# Substitutions in a minibinder against a VRR-NUC domain protein

The target was a VRR-NUC domain protein from Gammaproteobacteria.

Target sequence: MKKWTAPPAAKKSKPRKPKIDWEGNEQTVFFNWLRLQHKAAFNMAYHAPNGGNRSESEGARLKRQGVKAGVPDVCIAIAKGGYFGLYIEFKATPPKNSAVSVSQGEWLAKLNAQGYKAVLCKGLDSIMAEVSDYLKLPATVVEKD

Starting binder: DAVAIALRLPSEEGRLLRRLRRLLRRPLPPGSVVSFLAPRRFAERVERALRAAGVTDIEFEADPDDDDPDSQVRVRATFDEEAAARRAR

Predicted structure:
């Protein structure tokens, strides 16, 4: 009779479970809310898809096509409050949120320096409040003189 | 009635401050915002001019990796009721 002891570490190599995309789920709810509550803003809003794992060859191809790491997930291309538009890095509601990466932080800073409003929002309540407050601001007027 | 104005101001200090002072004479309604670029080395003078006109809500935004005194920073001034009243002279 062979001696057998089940290796407990084998559980770390179990077949992949479907990962819950908490951030993507909340982002879907946000865009539905935007469509229903702020249709004009919804028509000027878009999501920049920059997530997911890719092969090295696919990543290189997309980079050659202009994809950049850390670009904020949401843009509302409406100029308000002296800003030229709103960019939002969206994270799931804590504690399910991921951390802000270095490239994400760099993008937010660069966008703010260029005159966009670029903010981090964690969760649906945060992004809905931010967008509602932004859209209440007066329209930005650009003056040459 | 509040307005939000993005301005293009000259980079030379004397011209920038003259244009800024001219702006500060305009009767801007409370809640109005003015946004513009200024060289980093002038940020303190710009802030002083805004505060002398009664503006207290002043934000500066700059690239954190750029220490060049000639680099541009974005200035955002929000005019409250008190600032609007003082400038309505």

All structures and outcomes below are predictions from a structural model, and none was checked by experiment.

1. A6T/R76H was predicted to impair binding. In the starting design, the first template, binder A6 lay against target F84 and V142 and formed backbone hydrogen bonds with V141 and E143. Binder R76 hydrogen-bonded to target Y83 and the backbone of G81. The variant could not be placed reliably. Histidine may have been too short to stand in for arginine, or threonine too polar beside F84.

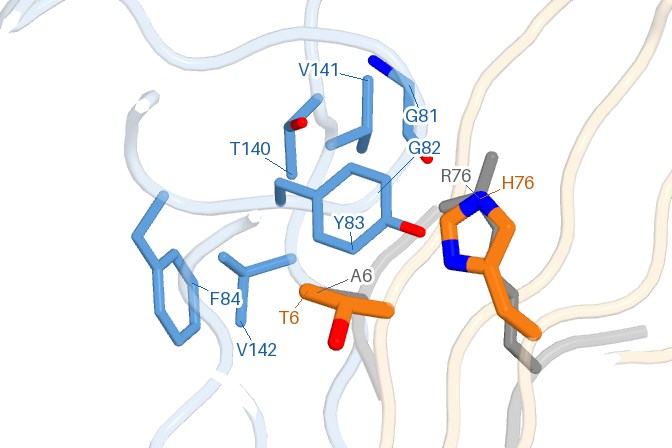
A6T/R76H near target G81, Y83, F84 and V142, with old side chains in gray, new ones in orange and target residues in blue. These views use one predicted model apiece and draw its polar contacts as dashes; the text goes by what most predictions agree on, which may be fewer bonds.

2. V3Y/A4S sharply impaired predicted binding. Binder V3 had only grazed target P138, whereas A4 sat against G81 and P138 and made a backbone hydrogen bond with V141. No dependable complex emerged. A large ring or a hydroxyl could have disturbed this close approach of the binder's first strand, but the two effects could not be separated.

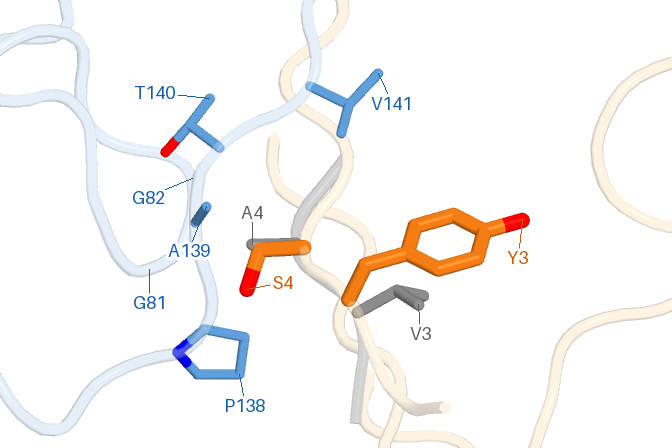
V3Y/A4S beside target G81, P138 and V141.

3. D63E left predicted binding essentially unchanged, and the template stayed. The binder's loop aspartate had brushed target A113, and the longer glutamate skimmed K110, A113 and Q114. Elsewhere, binder P10 met target D145, while R19 lost its hydrogen bond to the D145 backbone. Lengthening the acid apparently added too little contact to matter.

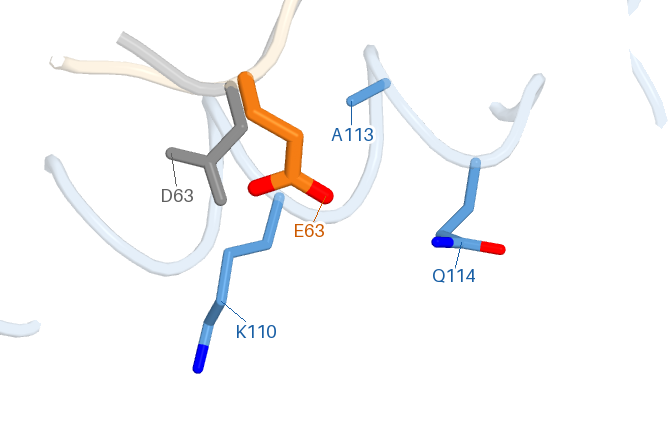
D63E with target K110, A113 and Q114.

4. On its own, A2Y was predicted to impair binding severely. Binder A2 had made only glancing contact with target P138, yet with tyrosine there the binding mode became uncertain. So faint a contact does not explain the loss, though there may be little room for a ring near the binder's N-terminus.

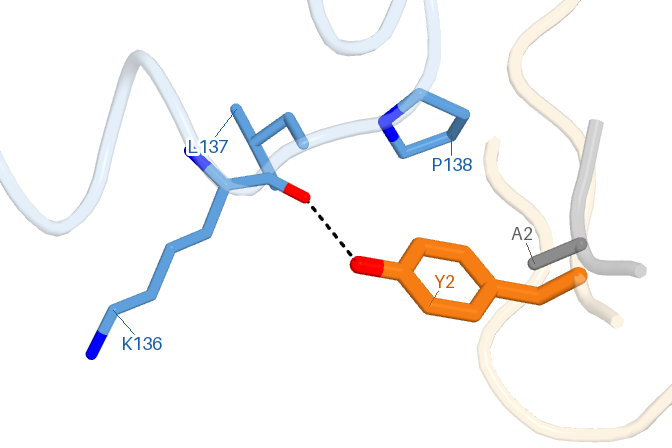
A2Y next to target K136, L137 and P138.

5. R19Y/R76F greatly impaired modelled binding. R19, on the binder's first helix, had rested on target D145 and hydrogen-bonded to its backbone, while R76 had bonded to G81 and Y83. The variant had no trustworthy placement. Both positive charges were gone, and phenylalanine cannot donate side-chain hydrogen bonds, so lost polar contacts were a plausible cause.

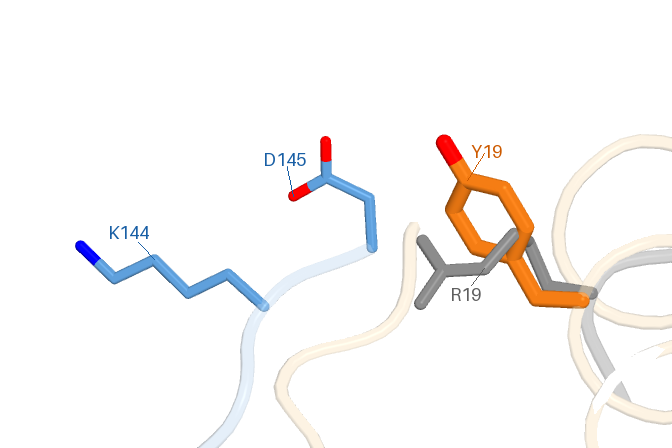
R19Y near target K144 and D145.

6. With A4R/R76K, predicted binding was again heavily impaired. Arginine was probably too large for the space that binder A4 occupied against target G81 and P138. Lysine kept the charge at binder position 76 but lacked the broad, flat group with which arginine had reached G81 and Y83. With no reliable complex to inspect, either substitution could have been responsible.

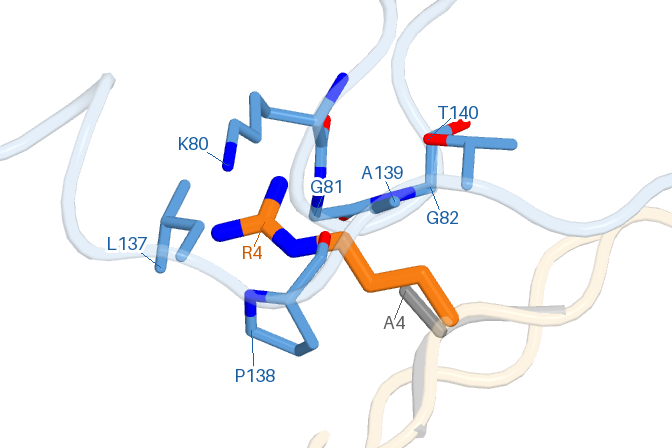
A4R near target G81 and P138, with the variant overlaid on the earlier design's pose.

7. R74I was predicted to improve binding and became the new template. Both side chains, on the binder's fourth strand, lay against target G115, so the differences arose elsewhere. Binder R19 traded its hydrogen bond to D145 for a salt bridge with target E143, S35 bonded to the backbone of G82, and L37 reached F84, although R76 lost its bond to G81. A compact, strand-favoring isoleucine may have let the sheet settle better than a long, charged arginine had.

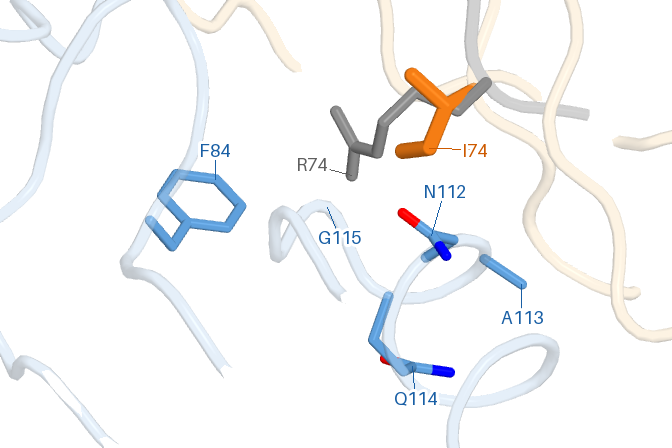
R74I with target F84, N112, A113, Q114 and G115.

8. V3I/Q72V impaired binding in the prediction. Isoleucine at binder position 3 touched target P138 as lightly as valine had. Binder Q72 had skimmed target A113 and Q114, and the shorter valine made no lasting contact. Binder D65 also ceased to sit near the like-charged target E106, which should have helped if anything. These small changes did not clearly account for the result.

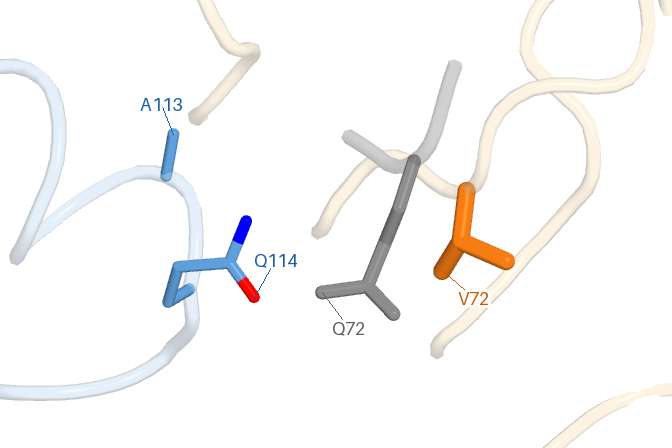
Q72V near target A113 and Q114.

9. A large impairment of binding was predicted for R19Q/Q72N. Glutamine at binder position 19 still rested on target D145 but, being neutral, lost the salt bridge with E143. Asparagine at position 72 gave up the light contact with target A113 and Q114. The missing charge pair was the more obvious explanation, though it was not tested alone.

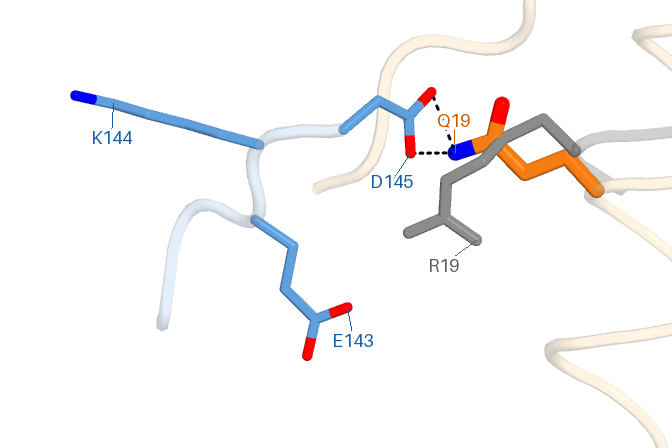
R19Q alongside target E143, K144 and D145.

10. I5L/Q72E was expected to impair binding substantially. Binder I5 had lain against target E143, and leucine touched V141 as well. However, E72 had no persistent contact with the target, and binder L37 came away from F84. The D65 approach to target E106 disappeared again. Leucine's weaker preference for strands, or the added negative charge, may have outweighed the extra contact.

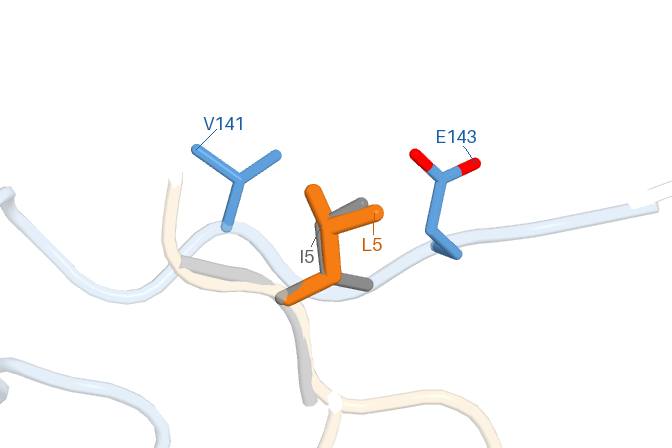
I5L with target V141 and E143.

11. A4P/I5G strongly impaired predicted binding, and the complex could no longer be modelled with confidence. Binder A4 had bonded to target V141 through its backbone, and I5 had leaned on E143. Proline has no backbone NH to donate, while glycine removes the side chain and adds flexibility. Either would be likely to unsettle pairing between strands.

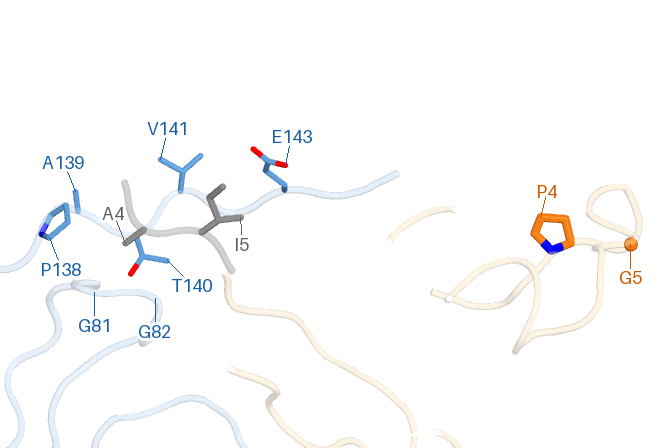
A4P/I5G near target P138, V141 and E143, with the variant superimposed on the earlier design's pose.

12. A6I/R8Y improved predicted binding and replaced the template. Binder A6 had packed against target F84, whereas isoleucine spread across G82, Y83, F84 and T140 and kept the backbone bonds to V141 and E143. Binder R8 had hardly reached E143, but tyrosine lay on V142 and K144 and made a backbone bond with E143. Binder S35 and L37 lost their packing against G82 and F84, respectively. Fuller nonpolar coverage along the first strand probably drove the gain, with the credit belonging to the pair. Since isoleucine fitted here, size alone seemed an unlikely problem for the threonine of step 1.

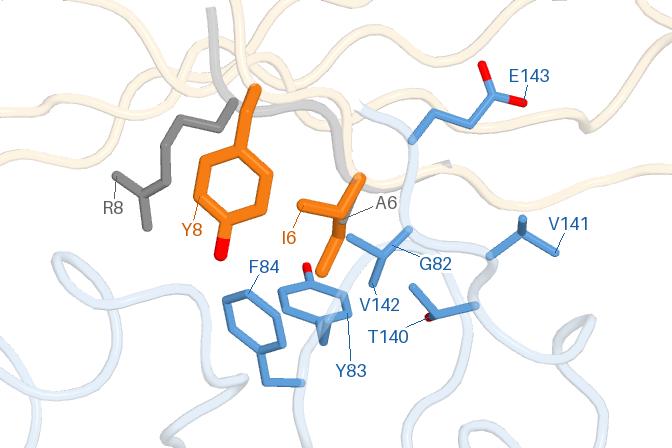
A6I/R8Y among target G82, Y83, F84, T140, V142 and E143.

13. The single substitution E61T was predicted to impair binding markedly. Threonine, on the binder's third strand, still touched target N112 as glutamate had, and binder R76 even gained hydrogen bonds to G81 and Y83. But I6 lost contact with Y83, R19 lost its salt bridge to E143, and S35 lost its bond to G82. The longer glutamate may have helped position the whole binder, which its local contact alone would not have suggested.

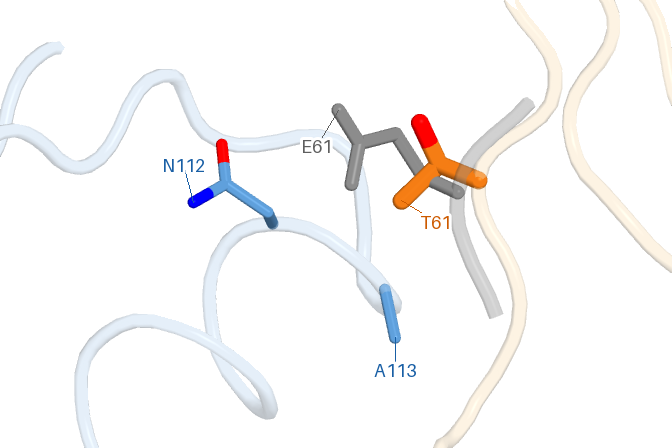
E61T beside target N112 and A113.

14. S35V/L37Y was predicted to improve binding and was carried forward as the template. On the binder's second strand, valine exchanged serine's hydrogen bond to the target G82 backbone for packing against that glycine. L37 no longer had a stable contact, whereas tyrosine reached target F84. Binder R76 regained its bond to G81. Against this, I6 lost contact with Y83, L7 with E143, and Y8 lost its backbone bond to E143. A snug valine and an aromatic partner for F84 together seemed to outweigh those losses.

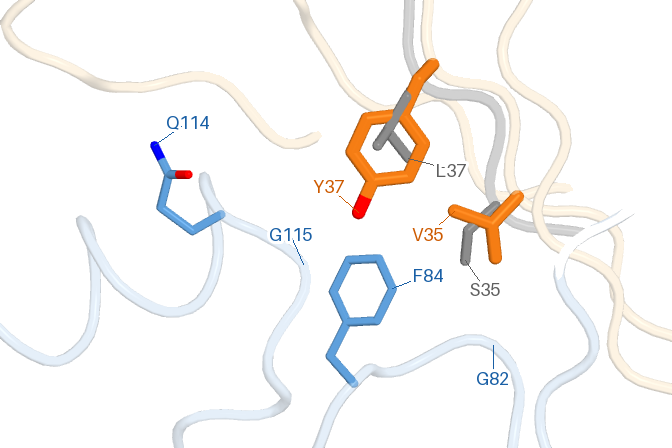
S35V/L37Y with target G82, F84, Q114 and G115.

15. V35N/I74H badly impaired modelled binding, leaving no well-defined complex. Binder V35 had covered target G82, and I74 now lightly touched the stretch from N112 to G115. Both substitutions put more polar residues in place of branched, nonpolar ones, which may have weakened both the packing and the binder's own sheet.

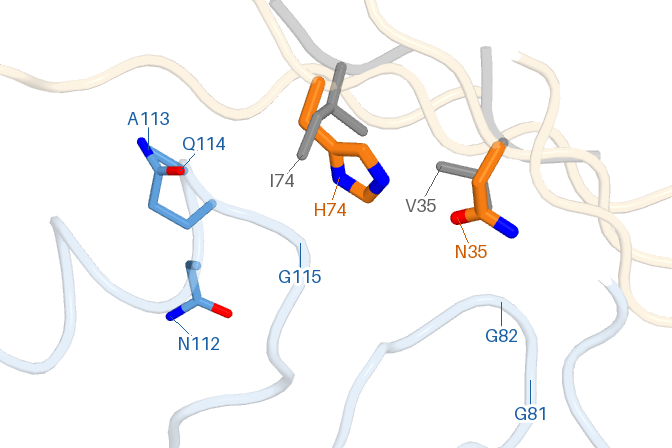
V35N/I74H near target G81, G82 and N112 through G115.

16. For R19L/V35I, the prediction was a major impairment of binding. Binder L19 lay against target D145 but could not replace arginine's salt bridge with E143. I35 still covered G82, and binder L7 regained contact with E143. As in step 9, the lost charge pair was the likeliest cause, although the extra bulk at position 35 could have contributed.

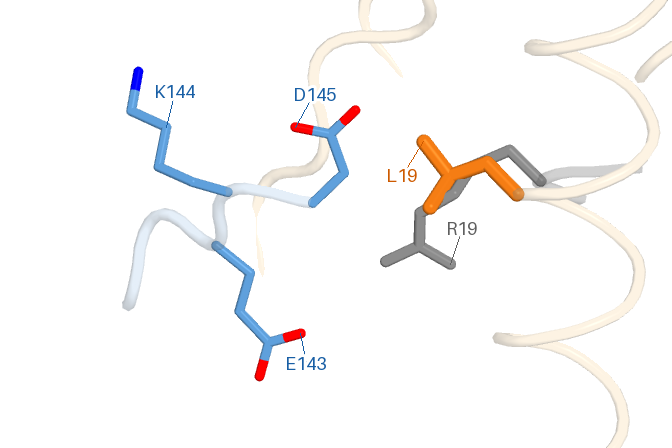
R19L near target E143, K144 and D145.

17. A2E/V35R was predicted to impair binding considerably. Binder E2 pressed against target P138 more fully than alanine had, and R35 bonded to the G82 backbone while touching G82 and Y83. Meanwhile, binder Y37 lost F84, and R76 lost both its bond to G81 and its packing on Y83. The new arginine may have crowded or repelled R76, gaining contacts at its neighbors' expense, though a part for E2 could not be excluded.

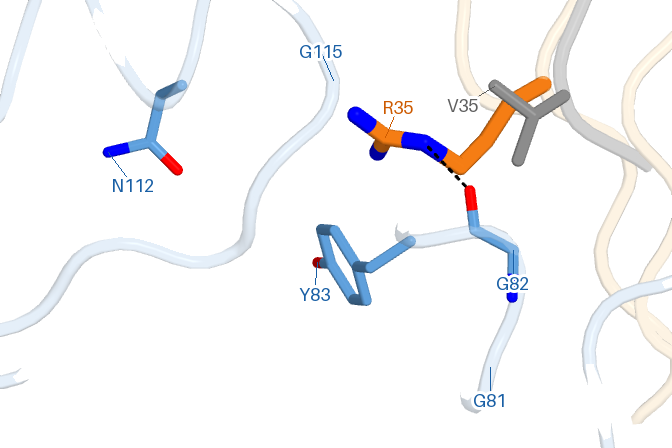
V35R with target G81, G82, Y83, N112 and G115.

The best design overall was the template from step 14, carrying A6I/R8Y/S35V/L37Y/R74I. It had a confidently modelled interface and was predicted to bind far better than the starting design.

Final binder: DAVAIILYLPSEEGRLLRRLRRLLRRPLPPGSVVVFYAPRRFAERVERALRAAGVTDIEFEADPDDDDPDSQVIVRATFDEEAAARRAR

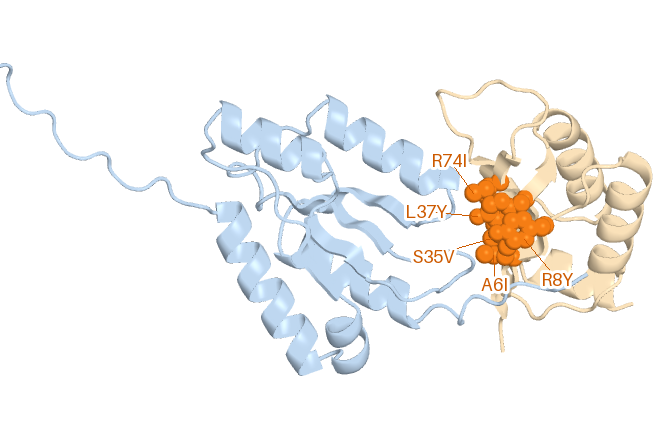
The final complex, with the target in pale blue, the binder in pale orange and side chains that differ from the start as orange spheres.

The predictions favored a binder strand paired with the target's C-terminal stretch, with binder positions 4 and 6 making backbone hydrogen bonds to V141 and E143. That strand did best with a small alanine at 4 against target G81 and P138, isoleucine at 5, a larger nonpolar isoleucine at 6 over F84, and tyrosine at 8 on V142. On the neighboring strands, the favored residues were valine at 35 over target G82, tyrosine at 37 against F84, and isoleucine at 74 near G115. Of the substitutions kept, only R74I was tested alone.

Around this core, the predictions favored complementary charges. In the final model, binder R19 and R26 paired with target E143, R22 with D145, and D63 and D65 with K110. Binder R76 held the G81 backbone and lay against Y83, while E61 rested on N112.

The clearest substitutions to avoid were A2Y and E61T, each predicted to be costly by itself. Paired substitutions also argued against replacing A4, R19, Q72 or R76, putting proline or glycine in the pairing strand, and exchanging V35 for something more polar or larger. New contacts were not enough on their own, so a substitution is best judged by what the whole modelled interface keeps as well as gains.